# Side-chain substitutions in a minibinder against sigma-24

This site on the actinomycete RNA polymerase subunit sigma-24 poses a problem of mixed chemistry: aromatic and aliphatic side chains on several helices lie beside charged groups and a stretch of loop. A binder has to cover the nonpolar surface without leaving buried polar groups unpaired. All structures and effects on binding described here come from computation, not measurement.

Target sequence: MTGTSTGTGTSSAQAPTFEEYAGSAWPSLYRYAYLLAGNHADAEDLAQQTLLKAHGAWSRVELADSPMAYLRKTLTNTYLSQRRPQKRRLEVLTDEPPERGPAPPGGPEDRMVLWPHVTSLPPRQRAVVVLRYYEQLTEQEIADVLGCSRGTVKSSAHHALKALRAALDSDGRGV

Starting 65-residue minibinder: MFSEIKIILVFLASIYYGLKEQSKGNPELEKEAKKLKKRIKKLLKEHNLEKEDSKIYKEVFKDFI

Predicted complex (target, then binder):
Amino acid sequence: MTGTSTGTGTSSAQAPTFEEYAGSAWPSLYRYAYLLAGNHADAEDLAQQTLLKAHGAWSRVELADSPMAYLRKTLTNTYLSQRRPQKRRLEVLTDEPPERGPAPPGGPEDRMVLWPHVTSLPPRQRAVVVLRYYEQLTEQEIADVLGCSRGTVKSSAHHALKALRAALDSDGRGV
Amino acid sequence: MFSEIKIILVFLASIYYGLKEQSKGNPELEKEAKKLKKRIKKLLKEHNLEKEDSKIYKEVFKDFI
């Protein structure tokens, strides 16, 4: 499926086709995918897979109170499914803290010094952080998106913050 | 030591810089990157964190101040 408007259906004055909707939703969906995946290739793949799944479920998506919320839920669950330990070989893992060096220059690479630690969060923990703080969902709304208990949401947030704090302490000046 | 919200803001900012770079040359994606930036600025203001003194914090948030 391309990101361009290649559908053959006519636009109804009252409802868009899936292809029209997907084209308009792509930038926002890609941004959300990027928040979860942390790089362009994975984000693009997640967003494309999400739109493919939504195509098959379009009758439900177009009736949802918020089609974008439906897409985010689909994308989030696709992200979590693909990153279960049983489903993939471990690529490259580093448990090493980020390198501590001279103050980086003011470019994008300097701001990415924390990126390895951010991308090392377990997928659910990262999803909870994104949903809670960027999307500003309540704990119950997050639980609904993830299909888990509110207690699991709370513990995931706690563990994510603990991991991020440890990464910042290690990068900032160690213990 | 960083407070909970400071840690989250550093996390979001790091993502913003990656997205900003990827969005160059694409007006629709640049608009989405600006939405993320705007959300981060709002959070900084709401939590009175626009004037934080740590080296890493200043470096991360210089584009937001």
């Amino acid at each position: 499926m391309t990101g361009t408007s290649t559908g053959t259906g006519t636009s109804s004055a009252q409802a868009p086709t899936f292809e029209e909707y997907a084209g308009s939703a792509w930038p926002s969906l890609y941004r959300y995918a990027y928040l979860l995946a942390g790089n362009h290739a994975d984000a693009e793949d997640l967003a494309q897979q999400t739109l493919l799944k939504a195509h098959g479920a379009w009758s439900r998506v177009e009736l949802a109170d918020s089609p974008m919320a439906y897409l985010r839920k689909t994308l989030t669950n696709t992200y979590l499914s693909q990153r279960r330990p049983q489903k993939r070989r471990l690529e490259v893992l580093t448990d090493e803290p980020p390198e501590r060096g001279p103050a980086p220059p003011g470019g994008p690479e300097d701001r990415m010094v924390l990126w390895p630690h951010v991308t090392s969060l377990p997928p659910r923990q990262r999803a909870v952080v994104v949903l809670r703080y960027y999307e500003q969902l309540t704990e119950q709304e997050i639980a609904d998106v993830l299909g888990c208990s509110r207690g699991t949401v709370k513990s995931s947030a706690h563990h994510a913050l603990k991991a991020l704090r440890a990464a910042l302490d290690s990068d900032g000046r160690g213990v | 030591m960083f407070s909970e919200i400071k840690i989250i803001l550093v996390f979001l900012a790091s993502i913003y810089y990656g997205l900003k770079e990827q969005s160059k040359g694409n007006p629709e994606l640049e608009k989405e990157a600006k939405k993320l930036k705007k959300r981060i600025k709002k959070l900084l203001k709401e939590h009175n964190l626009e004037k934080e003194d740590s080296k890493i914090y200043k470096e991360v948030f210089k584009d937001f101040i």

The binder's first helix runs from target Leu161 and Arg165, past Tyr133 and Trp115, to Tyr34. Its second helix meets target Pro27, Arg31 and Tyr134. Each round alters the running best, initially the starting design, and is compared with it.

## Round 1: L19I

L19I is predicted to be harmless but brings no gain, so it is not kept. Binder Leu19 rests against target Tyr30, Arg31 and Tyr34, whereas isoleucine only grazes target Tyr134. The leucine's contacts apparently contribute little at this stage.

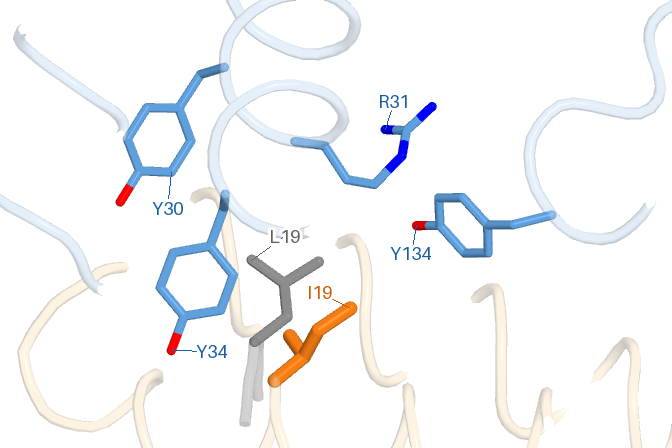
L19I with target Tyr30, Arg31, Tyr34 and Tyr134; in the close-ups, the old side chain is gray, the new one orange and target residues blue. In every panel, a dashed line is a polar contact in that particular model; the text counts only contacts that most of the models share.

## Round 2: L12V

With L12V, the modelled interaction gets much weaker. Binder Leu12 reaches target Tyr134, but the shorter valine makes no lasting contact, and binder Arg39 loses its hydrogen bond to that tyrosine's backbone. Side-chain length probably matters here.

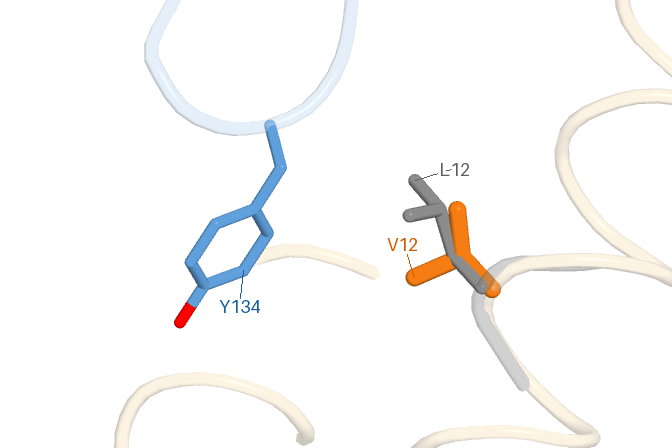
L12V beside target Tyr134.

## Round 3: G18I

G18I is predicted to be helpful and enters the running best. Binder Gly18 offers only a backbone hydrogen bond to target Tyr34, while isoleucine lies against target Tyr34, Met112 and Trp115. Binder Ser14 and Tyr17 also gain contact with Met112. The new side chain likely fills a nonpolar space that glycine leaves empty.

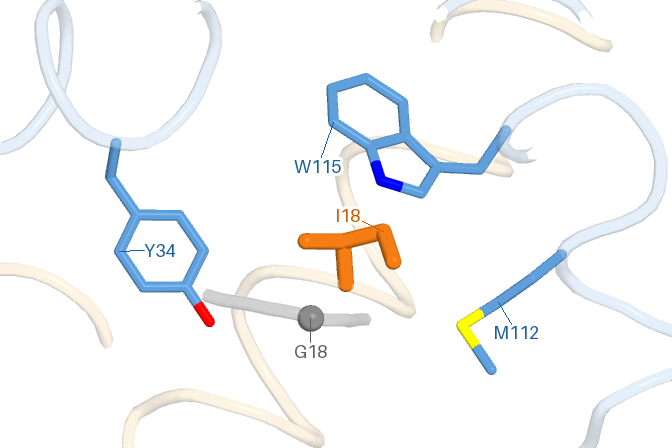
G18I with target Tyr34, Met112 and Trp115.

## Round 4: S14N

S14N strengthens the modelled interaction and is carried forward. Binder Ser14 hydrogen-bonds to the backbone of target Leu114. Asparagine extends this bonding to the backbones of Arg111 and Trp115 while touching Met112 and Trp115. Its amide reaches farther than a serine hydroxyl and can both donate and accept, which plausibly suits this exposed main chain. The gain comes despite the loss of the salt bridge between binder Glu32 and target Arg31.

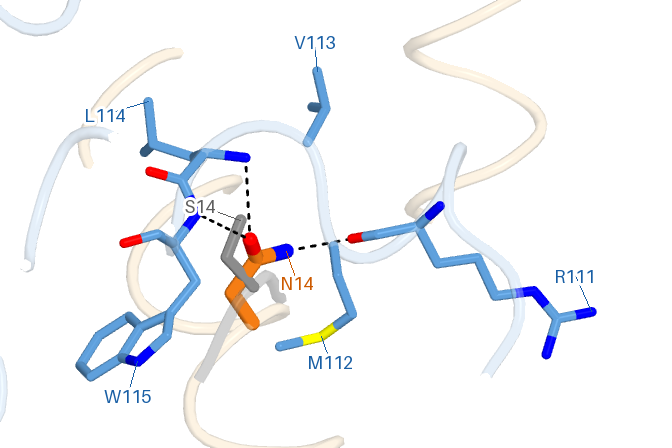
S14N alongside target residues Arg111 through Trp115.

## Round 5: I7V

I7V leaves predicted binding about level and is set aside. Like binder Ile7, valine contacts target Leu164 and Arg165, and it adds Leu168. A slightly smaller branched side chain seems sufficient for this patch.

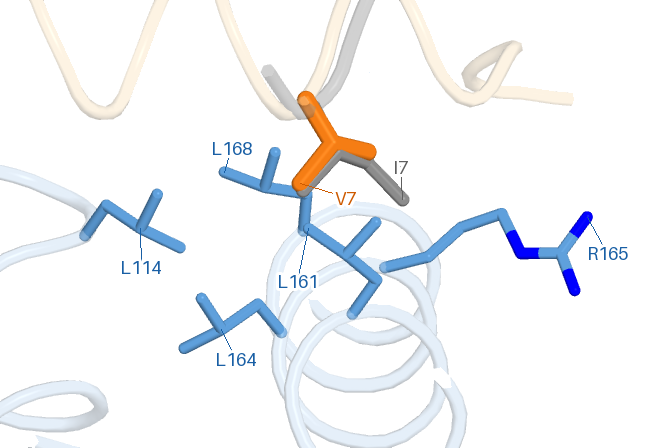
I7V near target Leu164, Arg165 and Leu168.

## Round 6: I8F

I8F is predicted to be very harmful. Either residue touches target Tyr133, but with phenylalanine, binder Ile15 loses target Trp115, binder Leu29 loses target Arg31, and binder Arg39 no longer hydrogen-bonds to target Gln136. The bulky ring may shift the binder's seating, at a cost that new polar contacts elsewhere do not repay.

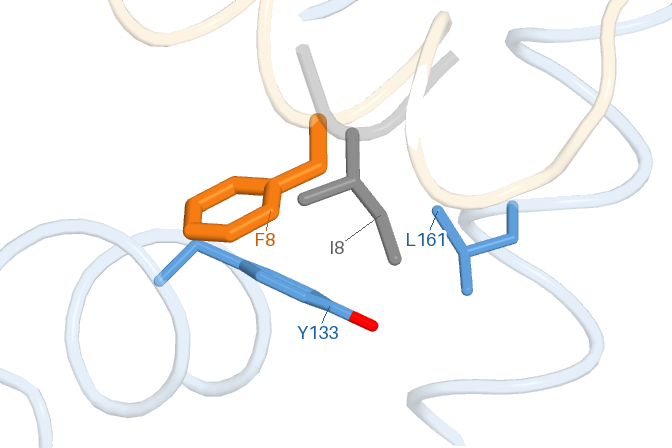
I8F with target Tyr133 and Leu161.

## Round 7: I18L/L19F

Together, I18L/L19F make little difference to the modelled interaction, and the running best stands. Binder Leu18 keeps the isoleucine's partners, target Tyr34, Met112 and Trp115. Binder Phe19 retains target Arg31 and Tyr134 and adds target Leu35. Both positions appear to accept other hydrophobic shapes, although opposing effects could be cancelling.

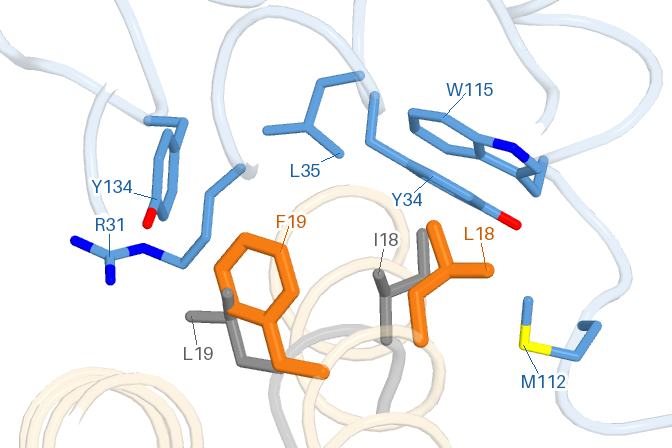
I18L/L19F amid target Arg31, Tyr34, Leu35, Met112, Trp115 and Tyr134.

## Round 8: I18P

The modelled interaction gets weaker with I18P. Proline keeps target Met112 but gives up target Tyr34 and Trp115, and binder Phe11 and Ile15 lose Trp115 too. Lacking a backbone amide hydrogen, proline may distort the helix as well as covering less surface.

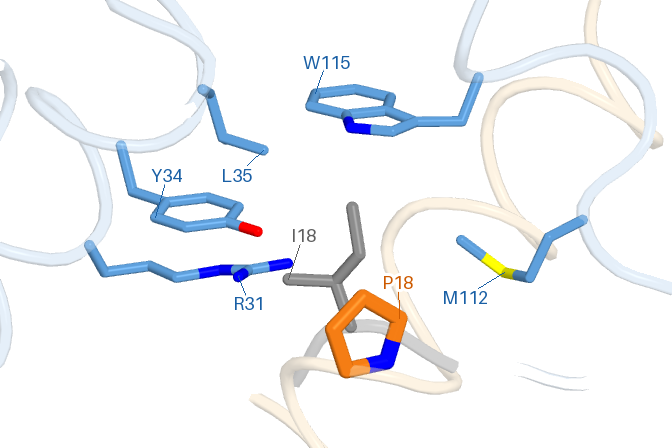
I18P with target Tyr34, Met112 and Trp115.

## Round 9: N26S/L36A

N26S/L36A is predicted to be harmless, though neither substitution is retained. Binder Asn26 touches target Pro27 and binder Leu36 touches target Tyr134, and the smaller replacements lose both contacts. Binder Glu32 may compensate, since it regains its salt bridge to target Arg31 and hydrogen-bonds to Tyr134.

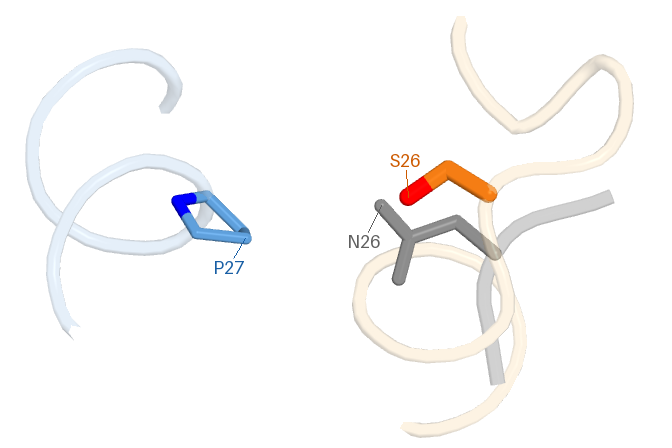
N26S beside target Pro27.

## Round 10: F2V

Predicted binding holds steady with F2V, which is not adopted. Valine preserves binder Phe2's backbone hydrogen bond to target Arg165 and its contact with Leu168, and also engages Asp169. The ring looks dispensable, perhaps because this position works partly through its main chain.

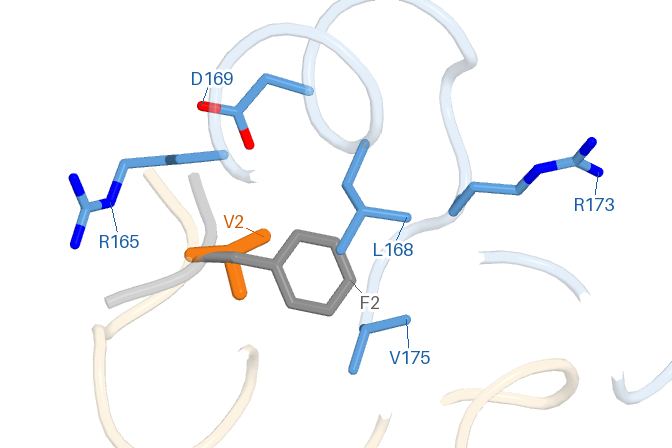
F2V near target Arg165, Leu168 and Asp169.

## Round 11: S3Q

S3Q has no clear effect on the modelled interaction, so serine stays. Both side chains merely brush target Arg165, consistent with a binder loop position at the margin of the interface.

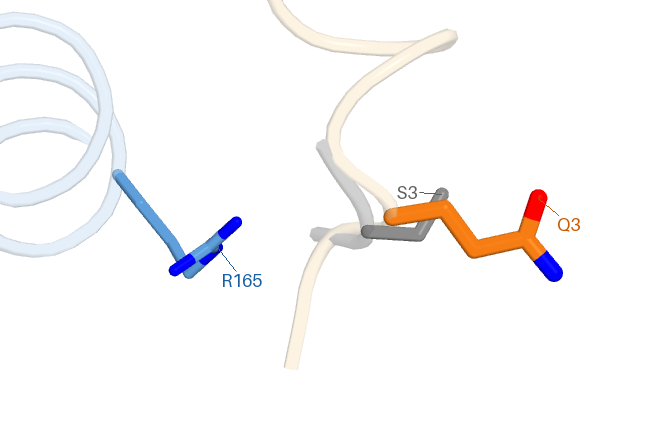
S3Q beside target Arg165.

## Round 12: I7V/Y17H

The pair I7V/Y17H is computed to be neutral and is not carried forward. Binder Val7 again adds target Leu168 to Leu164 and Arg165. Binder His17 lies against target Arg111 and Met112 as the tyrosine does, suggesting that a smaller ring can serve there.

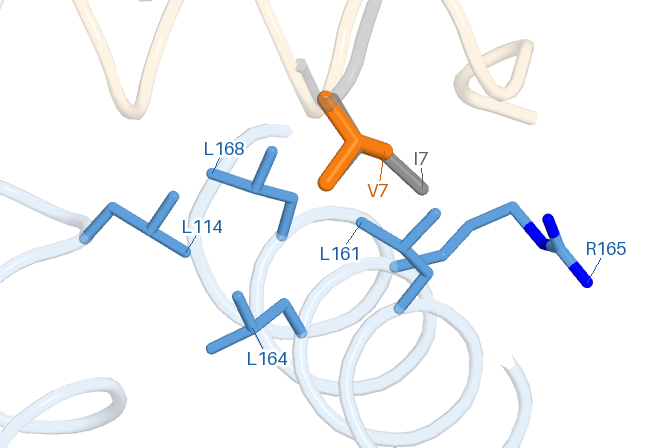
I7V with target Leu161, Leu164, Arg165 and Leu168.

## Round 13: E4F

E4F leaves the modelled interaction about as strong as before, and the running best is unchanged. Binder Glu4 touches target Leu161, while phenylalanine spreads over His158, Lys162 and Arg165 as well. The contacts do not explain why this wider coverage earns nothing.

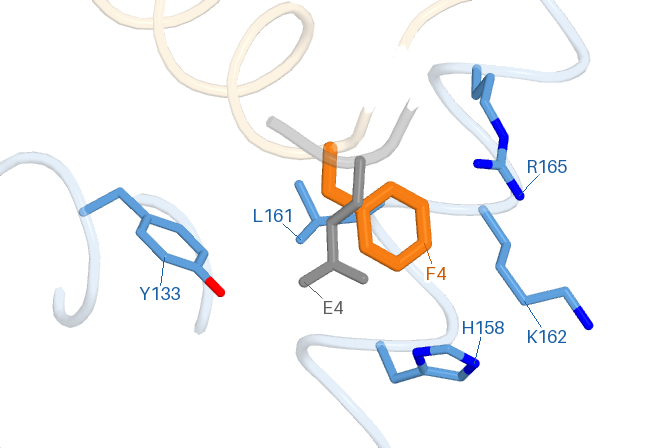
E4F with target His158, Leu161, Lys162 and Arg165.

## Round 14: V10N

V10N is predicted to be harmful. Asparagine still meets target Leu114, but binder Asn14 loses its hydrogen bond to that residue's backbone, and binder Ile56 loses target Val113. A polar amide pressed against leucine probably sheds water without finding a partner, and it may unsettle the neighboring bonds.

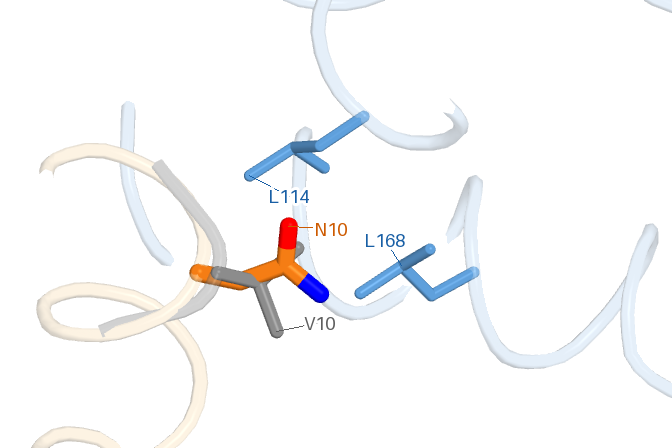
V10N near target Leu114 and Leu168.

## Round 15: I7Y

I7Y weakens the modelled interaction. Tyrosine keeps target Arg165, reaches Leu168 and hydrogen-bonds to Asp169, but loses binder Ile7's contact with target Leu164. Since valine keeps that contact and is tolerated, a compact fit against Leu164 may be worth more than the added bond.

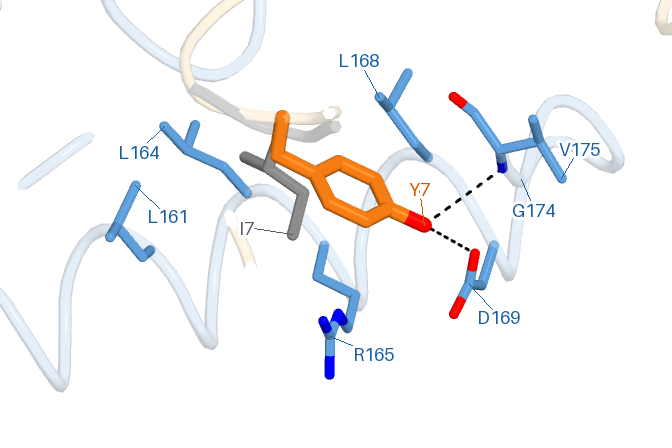
I7Y amid target Leu164, Arg165, Leu168 and Asp169.

## Round 16: N14K

With N14K, the modelled interaction gets far weaker. Lysine touches only target Leu114 and makes none of binder Asn14's hydrogen bonds to the target backbone. Binder Tyr17, Glu59 and Val60 also lose contacts with the adjacent target loop. A long, charged side chain seems unable to reproduce the amide's close fit.

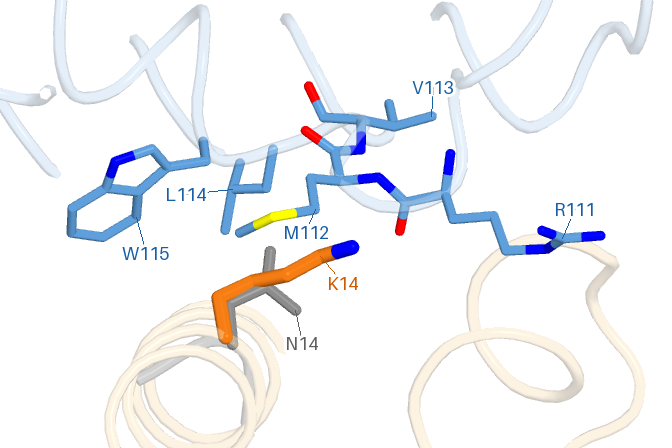
N14K alongside target residues Arg111 through Trp115.

## Round 17: L36F/D53L

L36F/D53L is predicted to be helpful, and both substitutions join the running best. Binder Phe36 meets target Tyr134 as the leucine does, possibly with better packing between rings. Binder residue 53 has no stable target contact as aspartate or leucine, so any effect there is presumably indirect. Elsewhere, binder Leu12 shifts from target Tyr134 to Tyr133, binder Asn14 adds a hydrogen bond to the backbone of target Val113, and binder Phe11 and Ile15 lose target Trp115. Neither substitution can be credited alone.

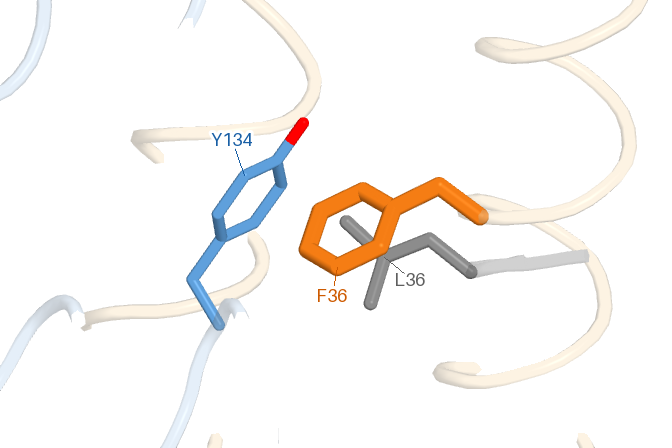
L36F beside target Tyr134.

## Round 18: N26I

N26I is predicted to be harmless, with no benefit, and is not kept. In this background neither asparagine nor isoleucine stays in contact with the target, so the added hydrophobic surface apparently has nothing to cover.

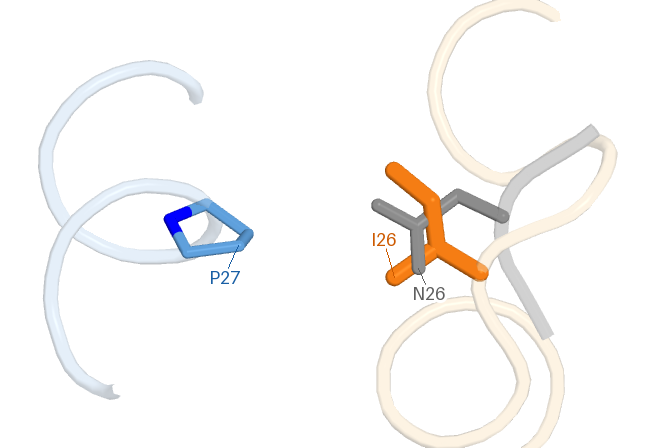
N26I with target Pro27.

## Round 19: F11L/I18D

F11L/I18D makes the modelled interaction much weaker. Binder Phe11 sits among target Val118, Val129, Val130 and Tyr133, whereas leucine reaches only Leu114 and Val118. Binder Asp18 hydrogen-bonds to target Tyr34 but loses the isoleucine's contacts with target Leu35, Met112 and Trp115. An underfilled pocket and a charge on a nonpolar patch are both plausible causes, and this round cannot separate them.

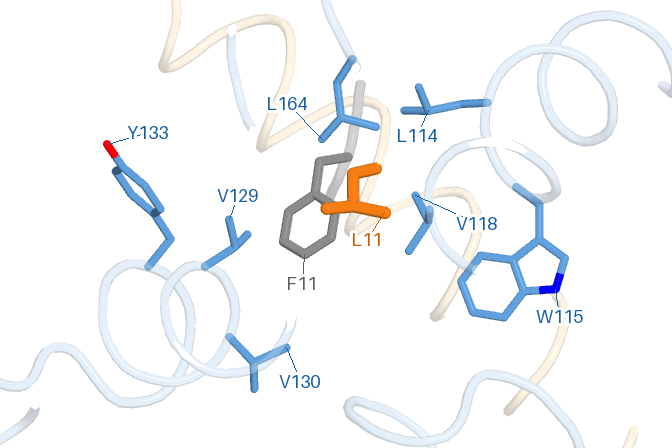
F11L among target Leu114, Val118, Val129, Val130 and Tyr133.

## The design carrying S14N/G18I/L36F/D53L

The best design overall is the one from round 17. Its modelled interaction is far stronger than that of the starting design, and its interface is predicted with confidence.

Final sequence: MFSEIKIILVFLANIYYILKEQSKGNPELEKEAKKFKKRIKKLLKEHNLEKELSKIYKEVFKDFI

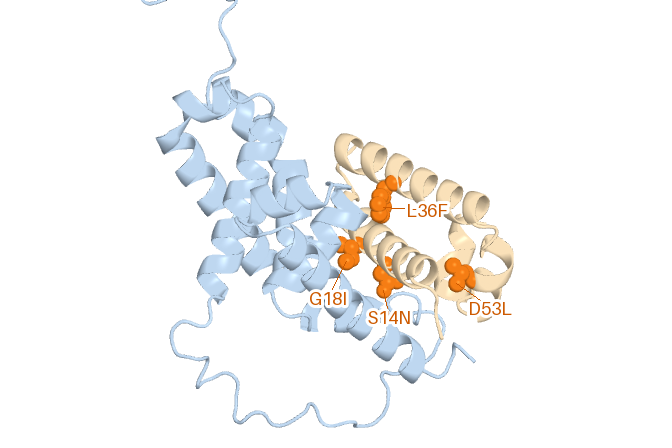
The final complex, with the target pale blue, the binder pale orange and the side chains that differ from the start as orange spheres.

## What this target wants from a binder

The predictions favor a largely hydrophobic first helix with a well-placed polar residue: Asn14, whose amide bonds to the target backbone between Arg111 and Trp115. They also favor a sizeable aliphatic side chain at binder position 18, against target Tyr34, Met112 and Trp115. Along the same helix, they support isoleucine or valine at 7, isoleucine at 8, valine at 10 and leucine at 12. Binder Phe11 probably anchors the target's valine-lined pocket, though it is altered only in a pair. Likewise, binder Phe36 against target Tyr134 is favored in combination with Leu53.

The predictions disfavor large rings at binder positions 7 and 8, a polar amide at 10, a shorter side chain at 12, lysine at 14, proline at 18, and Leu11 combined with Asp18. Binder positions 2, 3, 4, 17, 19 and 26 tolerate the substitutions tried. The salt bridge from binder Glu32 to target Arg31 appears in neutral and harmful variants alike, making it a poor guide. Predicted binding appears to depend more on matching shape and polarity at the center of the site than on adding contacts at its rim.